# Substitutions in a nanobody against a NIPSNAP domain-containing protein

The target is a NIPSNAP domain-containing protein from Erythrobacteraceae.

Target sequence: MFKFTKLLAASATLALLATPAQAQEAEEARTSYRITMIDLADGADNRWAELQETMFAPARAAAGLAPVTVHWVMMNPDYDLMLVMELPRGMSTFDTHANAERESFFAELARMAGSDEAMEALGAEYDELIEDELVLFTHTHP

Starting nanobody, the first baseline: QVQLVESGGGLVQAEGSLRLSCLVSGDTFGRFALGWYRQAPGKQREFVARIFGSGRTKYADSVRGRFTISKDNSKKTLYLQMGSLQPEDTAVYYCRLFGFLSYWGQGTQVTVSS

Backbone model:
Amino acid sequence: MFKFTKLLAASATLALLATPAQAQEAEEARTSYRITMIDLADGADNRWAELQETMFAPARAAAGLAPVTVHWVMMNPDYDLMLVMELPRGMSTFDTHANAERESFFAELARMAGSDEAMEALGAEYDELIEDELVLFTHTHP
Amino acid sequence: QVQLVESGGGLVQAEGSLRLSCLVSGDTFGRFALGWYRQAPGKQREFVARIFGSGRTKYADSVRGRFTISKDNSKKTLYLQMGSLQPEDTAVYYCRLFGFLSYWGQGTQVTVSS
Repeated sequence: MFKFTKLLAASATLALLATPAQAQEAEEARTSYRITMIDLADGADNRWAELQETMFAPARAAAGLAPVTVHWVMMNPDYDLMLVMELPRGMSTFDTHANAERESFFAELARMAGSDEAMEALGAEYDELIEDELVLFTHTHP
Repeated sequence: QVQLVESGGGLVQAEGSLRLSCLVSGDTFGRFALGWYRQAPGKQREFVARIFGSGRTKYADSVRGRFTISKDNSKKTLYLQMGSLQPEDTAVYYCRLFGFLSYWGQGTQVTVSS
């Protein structure tokens, strides 16, 4: 992992210097996604759906972000939900702790919650709804 | 501002035991879930154990039955009791405070010799 990551970074740097137009076009042709698989706690379905509808989706819309596509998973013993979120800046958003899109979303969510205390309570409640979570980063090939 | 400080790591023989501690500063202890993760050299960070605000617990399959997560609200301290340690458990162990703005400790090294 560590050696592979360093090699990729070096290769990407040289590719960008040698063929910037080709690197830019290839990046624009791909769509990257953050996929979150969720195993909900027992009895959490209705409350999870309510929070998504009344808080999270409106906060994303207010932040100017594309909606998260929600799939209720069928015939799988491990997960109840698959959330598909398009990454507007591709994989670069994956590598940052202070992502501008994430900051805009949480600012809108905090405004809707109305106080730091309400925001903390919302976060604590959401923690209890999630039994397990698996995050995958994917992209499509044109 | 929240800070997490791990301690209790060290060198131990296979089949031995260690207890890790994570001191959590701030008033959020007990409200959010807390957890332990680990990262071995050349591997990605992986989940070990989680204790929810409600007190319920969850473990990775690789440590179930050998590790026990717990907390002491009065000491604002998260614990990981690790038993039956194997060389494959060698890693830097990190504590995490969950919530929307996750916080991580700086890690403590655990080394299990054969």

Both the structures and the outcomes below are computed, taken from predicted complexes and scored at the binding interface; none is measured. Residues are numbered sequentially along each chain.

## F98->G

The first variant carries one substitution in CDR3, F98->G, and it scores far above the starting design. The contacts of residue 98 itself do not account for this: phenylalanine makes only slight contact with the target's D127, and so does glycine. The differences lie elsewhere, in a pose that shifts. The nanobody's K58 now forms a salt bridge with the target's D39 and rests against E131, while the backbone of F100 gains a hydrogen bond to D127. One possible reason is that removing a bulky side chain lets the loop settle differently. G98 is carried forward into the new baseline.

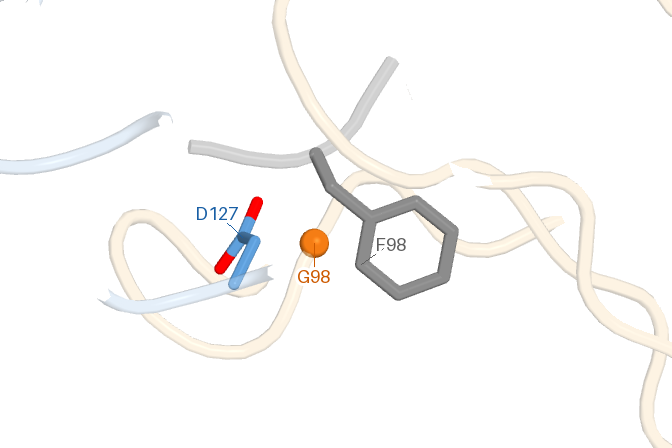
Close-up of F98->G beside the target's D127, with the old side chain in gray, the new one in orange and the target's residues in blue. Here and below, any dashes link polar atoms that lie close in one sampled model; the text follows the consensus of the predictions, so the two can differ.

## R50->N + R96->M

This variant replaces two arginines, R50->N in CDR2 and R96->M in CDR3, and scores far below the baseline. In the baseline, R50 lies lightly against the target's I130 and E131, and R96 forms a salt bridge with E133. The variant has no dependable predicted placement, so its new contacts cannot be read. Both substitutions remove a positive charge next to acidic target residues, which probably contributes to the drop, but the pair does not show which loss matters more. The baseline is unchanged.

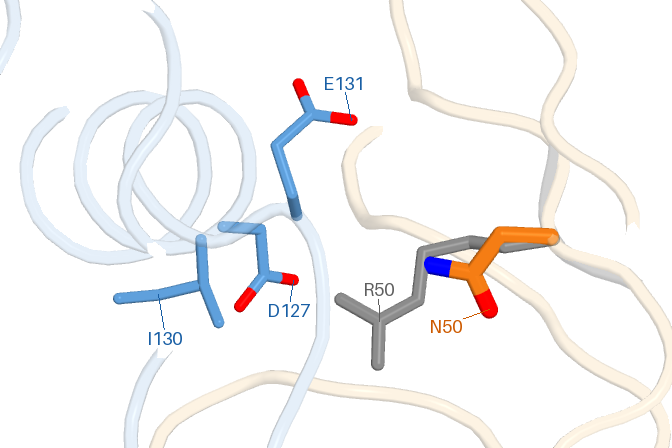
Close-up of R50->N near the target's D127, I130 and E131, with the variant laid onto the earlier design's pose.

## A33->S + F52->W

Here A33->S in CDR1 is combined with F52->W in CDR2, and the variant scores above the baseline, a plain gain rather than a large one. The backbone of residue 33 keeps its hydrogen bond to the target's D127, and the serine side chain adds another to the same residue. At position 52, tryptophan stays against D127, E128 and E131, as phenylalanine did, and its side chain also hydrogen-bonds to the backbone of D127. R50 gains a salt bridge with D127. In exchange, F32 loses its contact with E120, K58 its salt bridge with D39, and F100 its contact with Y126. The likely benefit is added polar bonding without giving up the aromatic surface, though the two substitutions are not separated here. S33 and W52 both join the baseline.

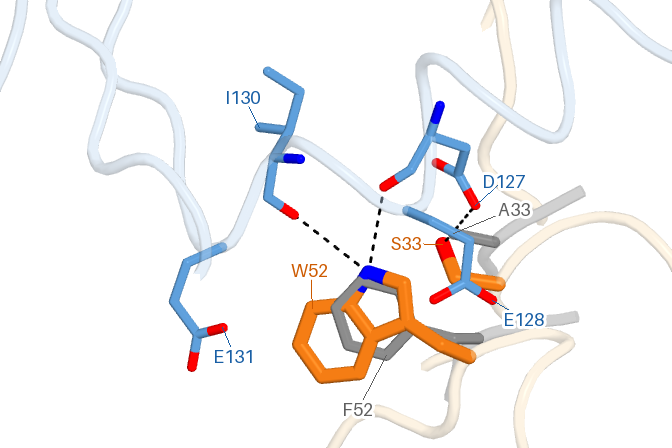
Close-up of A33->S and F52->W near the target's D127, E128, I130 and E131.

## F32->Y

F32->Y, a single substitution in CDR1, scores below the baseline. Phenylalanine sits against the target's G123 and A124, and tyrosine does the same. The pose shifts, but no listed contact is gained or lost, so the contacts do not explain the result. What can be said is that an added hydroxyl group brings no visible new bond here. F32 stays in the baseline.

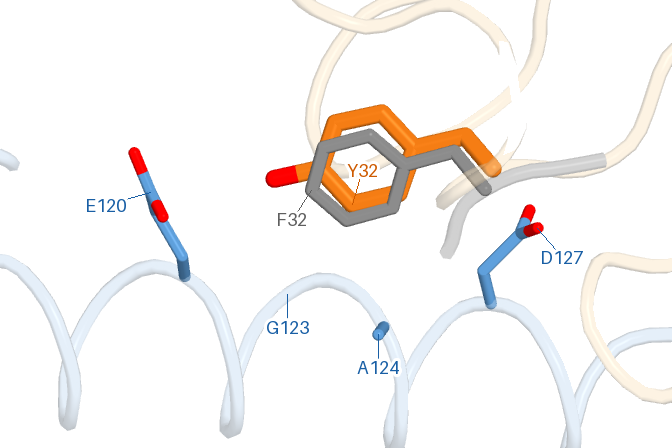
Close-up of F32->Y near the target's E120, G123, A124 and D127.

## R31->M

With R31->M in CDR1 as its only change, this variant scores far below the baseline. R31 lies along the target's E120 and forms a salt bridge with it. Methionine has only light contact with M119 and G123, and the E120 contacts are gone. The shifted pose does give F100 a backbone hydrogen bond to R102 and contact with Y126, yet these gains do not make up the difference. The most direct inference is that an uncharged side chain cannot replace the positive charge facing E120. R31 is retained.

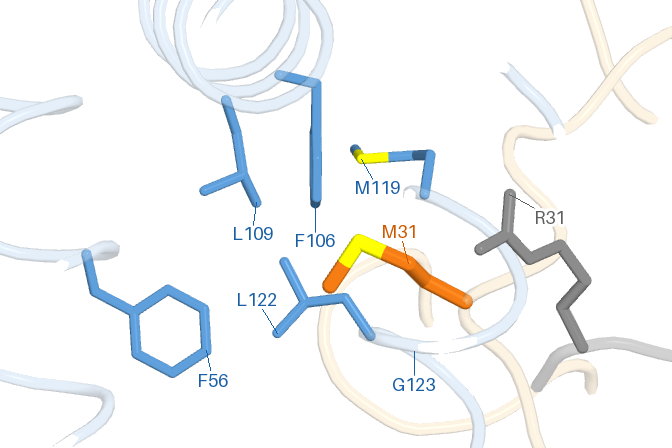
Close-up of R31->M near the target's F56, F106, L109, M119, L122 and G123, with the old binder laid onto the new pose.

## R50->Y + S54->Q + F100->Y

Two CDR2 substitutions, R50->Y and S54->Q, are joined by F100->Y in CDR3, and the variant scores far below the baseline. Three established contacts are at stake. R50 forms a salt bridge with the target's D127; S54 hydrogen-bonds to E128 through both backbone and side chain; and F100 fills a largely hydrophobic patch made by F56, F106, L109, M119, L122 and G123. The prediction does not settle on a trustworthy pose for the variant, so the fate of each contact is unknown. Loss of the arginine's charge may contribute, but no single substitution can be blamed. None is carried forward.

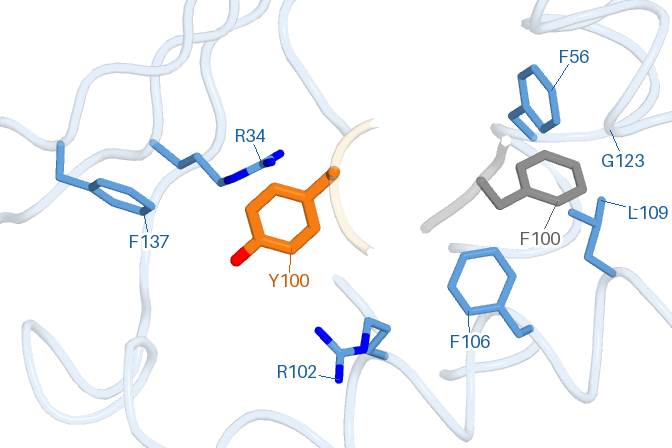
Close-up of F100->Y near the target's R34, F56, R102, F106, L109, G123 and F137, with the variant laid onto the earlier design's pose.

## R31->L + K58->N

This variant exchanges two basic residues, R31->L in CDR1 and K58->N in CDR2, and scores far below the baseline. R31 holds its salt bridge with the target's E120, while K58 rests against E131. No reliable placement is predicted once both are replaced. As with methionine at position 31, leucine offers no charge to pair with E120, which is a probable part of the cause; the contribution of K58->N cannot be separated. The baseline keeps both basic residues.

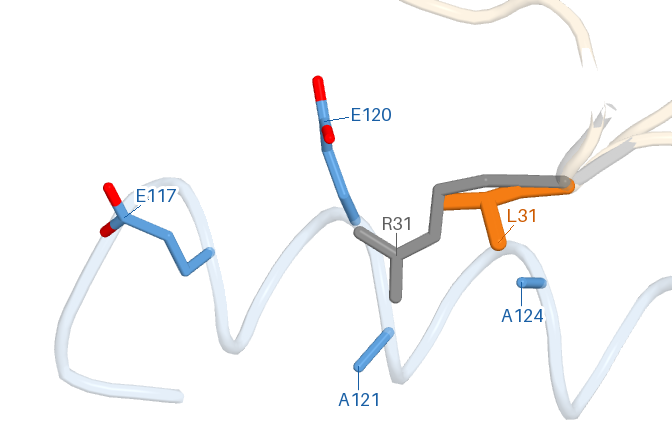
Close-up of R31->L near the target's E117, E120, A121 and A124, with the variant laid onto the earlier design's pose.

## S54->G

S54->G, alone in CDR2, scores below the baseline. Serine makes two kinds of hydrogen bond to the target's E128, one from its backbone and one from its side chain. Glycine is left with only slight contact with E128, and the neighboring G53 loses its own backbone hydrogen bond to that residue. Glycine has no side chain to supply the polar group, so the lost bonding is a reasonable explanation. S54 remains.

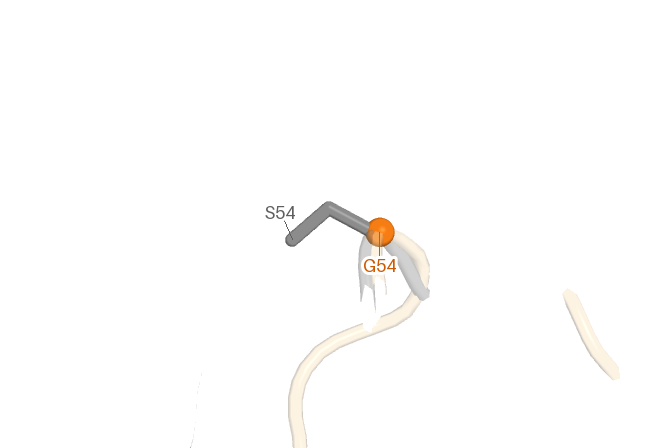
Close-up of S54->G, with the old binder laid onto the new pose and no target residue close enough to be drawn.

## W52->F

The substitution W52->F returns CDR2 position 52 to its starting residue while S33 stays in place, and the variant scores below the baseline. Tryptophan touches the target's D127, E128 and E131 and hydrogen-bonds to the backbone of D127. Phenylalanine keeps only the contact with E128. The side chain of R50 picks up hydrogen bonds to the backbones of D127, I130 and E131, but the score still falls. Phenylalanine is smaller and has no polar group to form the lost bond, which plausibly accounts for the result. This comparison isolates position 52 and favors tryptophan there.

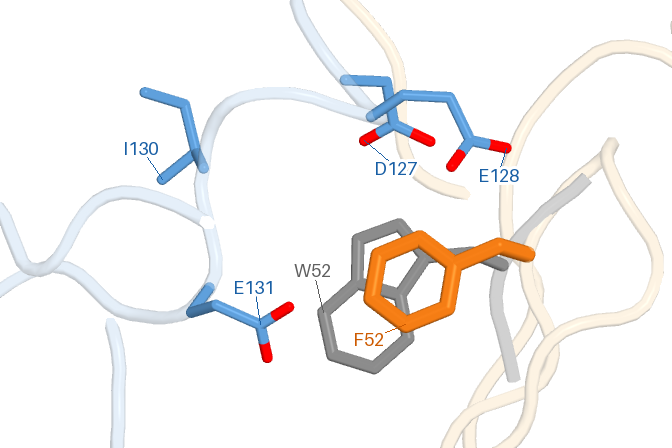
Close-up of W52->F near the target's D127, E128, I130 and E131.

## R56->E + F100->I + L101->A

One CDR2 substitution, R56->E, is made together with F100->I and L101->A in CDR3; the variant scores far below the baseline. R56 forms salt bridges with the target's E128 and E131 and hydrogen-bonds to the backbone of E128, whereas glutamate has no steady contact. I100 still reaches F56, F106, L109, L122 and G123 but loses M119, and A101 still meets F106. Elsewhere, W52 loses its hydrogen bond to D127 and its contact with E128, and G53 loses its backbone bond to E128. New contacts from Y37 and F47 to D132, and from R50 to the backbone of D127, do not compensate. A negative charge facing acidic residues is a likely problem, though the three substitutions are not separated. All three original residues stay.

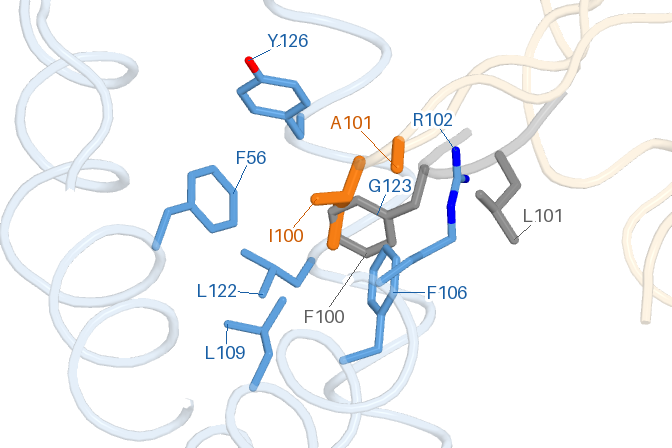
Close-up of F100->I and L101->A near the target's F56, R102, F106, L109, L122, G123 and Y126.

## W52->M

W52->M, again a single CDR2 substitution, scores far below the baseline. Methionine makes only light contact with the target's D127, E128 and I130, and tryptophan's hydrogen bond to the backbone of D127 disappears. Around it, R50 loses its salt bridge with D127 and G53 its backbone bond to E128, while R96 comes close to the target's R34, a like charge. S33 gains contact with D127 and K58 with D132. The loss of a broad aromatic side chain is a plausible cause, in keeping with the smaller drop seen with phenylalanine. W52 stays.

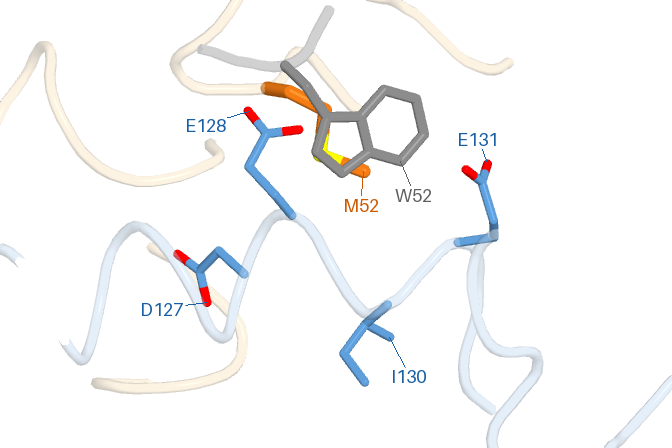
Close-up of W52->M near the target's D127, E128, I130 and E131.

## R31->K + T57->I + G99->P

R31->K in CDR1, T57->I in CDR2 and G99->P in CDR3 together give a variant that scores far above the baseline. K31 preserves the salt bridge with the target's E120, though with less surrounding contact than arginine had. Position 57 has no steady target contact before or after. At position 99, glycine's backbone hydrogen bond to D127 gives way to proline's contact with Y126, D127, I130 and E133. The pose shifts, and R50 exchanges its salt bridge with D127 for one with D132, plus a side-chain hydrogen bond to the backbone of E131. S33 now rests against D127 but loses its side-chain bond there, and F100 loses L122. Proline's added contact may help, but the gain belongs to the set. All three substitutions enter the new baseline.

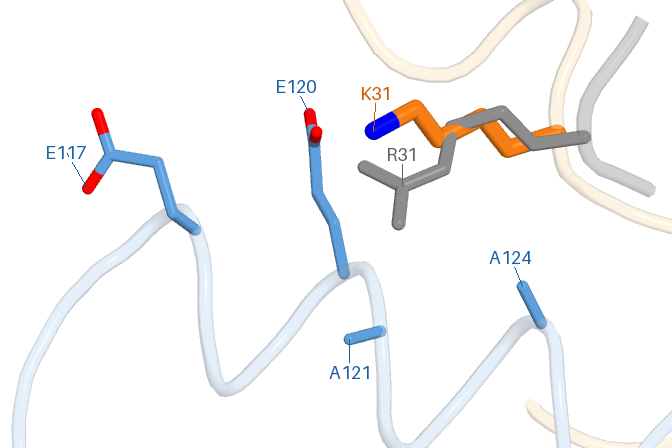
Close-up of R31->K near the target's E117, E120, A121 and A124.

## F32->L + P99->G + Y103->W

This variant combines F32->L in CDR1 with P99->G and Y103->W in CDR3, and scores far below the baseline. F32 touches the target's E120, G123, A124 and D127; leucine retains only A124. G99 recovers a backbone hydrogen bond to D127 but loses proline's wider contact, and W103 loses the hydrogen bond that Y103 makes to R102. F100 also gives up its backbone bond to D127. S33 and R50 regain bonds to D127, without rescuing the score. The reduced contact is a reasonable explanation, shared among three substitutions. The baseline stands.

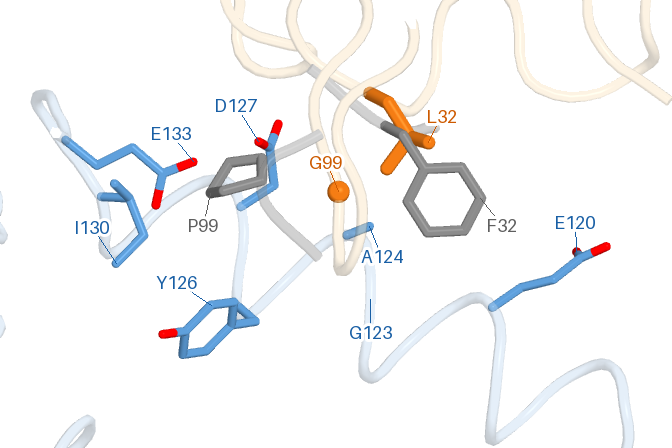
Close-up of F32->L and P99->G near the target's E120, G123, A124, Y126, D127, I130 and E133.

## K58->S + P99->Y + F100->H

K58->S in CDR2 is paired with two CDR3 substitutions, P99->Y and F100->H, and the variant scores far below the baseline. K58 now forms a salt bridge with the target's E131, P99 covers Y126, D127, I130 and E133, and F100 occupies its hydrophobic patch while its backbone bonds to D127. The variant's pose is too uncertain to show what replaces these contacts. Serine cannot supply lysine's charge, one likely weakness among three changes that cannot be told apart. None is kept.

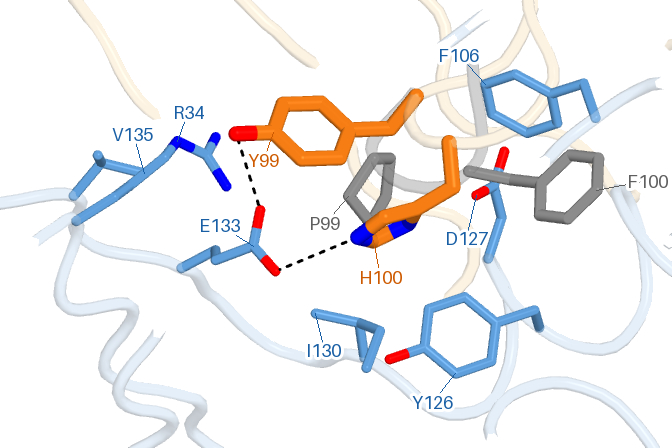
Close-up of P99->Y and F100->H near the target's R34, F106, Y126, D127, I130, E133 and V135.

## K58->S + G98->E

K58->S appears again, this time with G98->E in CDR3, and the variant scores far below the baseline. The lysine's salt bridge with the target's E131 is at risk, and G98 has only slight contact with D127. Once more the predicted placement is unreliable. The pair removes a positive charge and adds a negative one near an acidic surface, an unfavorable direction on simple charge grounds, but the shares are unknown. K58 and G98 remain.

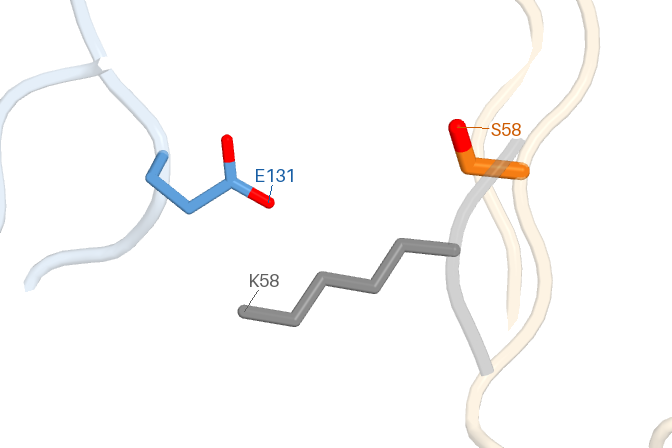
Close-up of K58->S near the target's E131.

## F100->W + L101->F

Two neighboring CDR3 substitutions, F100->W and L101->F, produce a variant that scores below the baseline. W100 keeps every listed contact of F100, including the backbone bond to the target's D127, and adds L122. F101 fares differently: it loses L101's backbone bond to R102 and its contact with F106, retaining only a light touch on R102. Y103 also loses its hydrogen bond to R102. The weakened contact around R102 and F106 may explain the drop, although the pair is not separated. F100 and L101 stay.

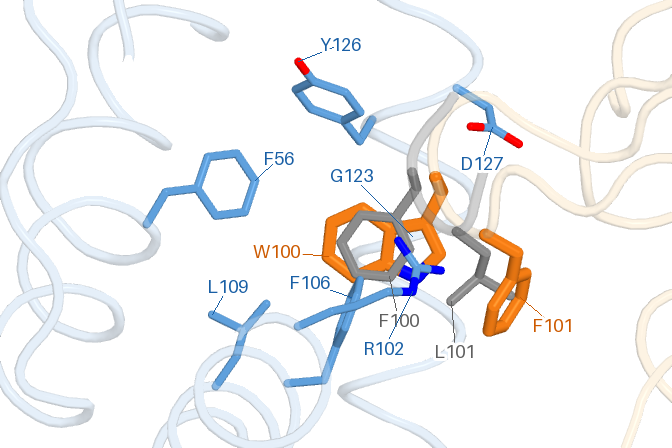
Close-up of F100->W and L101->F near the target's F56, R102, F106, L109, G123, Y126 and D127.

## The best design

The best design overall is the variant that introduces R31->K + T57->I + G99->P on top of F98->G and A33->S + F52->W. It scores far above the starting nanobody, and its interface is predicted with confidence.

Final sequence: QVQLVESGGGLVQAEGSLRLSCLVSGDTFGKFSLGWYRQAPGKQREFVARIWGSGRIKYADSVRGRFTISKDNSKKTLYLQMGSLQPEDTAVYYCRLGPFLSYWGQGTQVTVSS

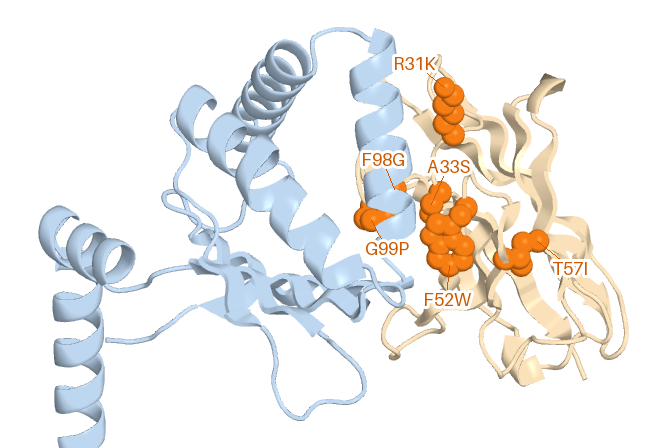
The whole final complex, with the target in pale blue, the binder in pale orange and the side chains that differ from the start as orange spheres.

## What this target wants from a binder

The predictions favor a binder that brings positive charge to an acidic surface and aromatic bulk to a hydrophobic patch.

Position 31 needs a basic side chain facing the target's E120: arginine and lysine both keep the salt bridge, while methionine alone scores far lower. R50, R56, K58 and R96 also meet acidic residues. Every variant that replaces one of them scores far lower, but always in combination, so their individual weights remain open. Avoiding neutral or acidic replacements there is the cautious choice.

At position 52, tryptophan is favored over phenylalanine, and methionine fares worst. S54 should keep its small polar side chain near E128, since glycine lowers the score. Phenylalanine is preferred to tyrosine at position 32, for reasons the contacts do not show.

In CDR3, glycine suits position 98 better than phenylalanine. P99 belongs to a successful set, but its own effect is not isolated. F100 fills the patch around F56, F106 and L109; no replacement tried there improves the score, though each came with other changes. L101 and Y103 are likewise best left alone until tested singly.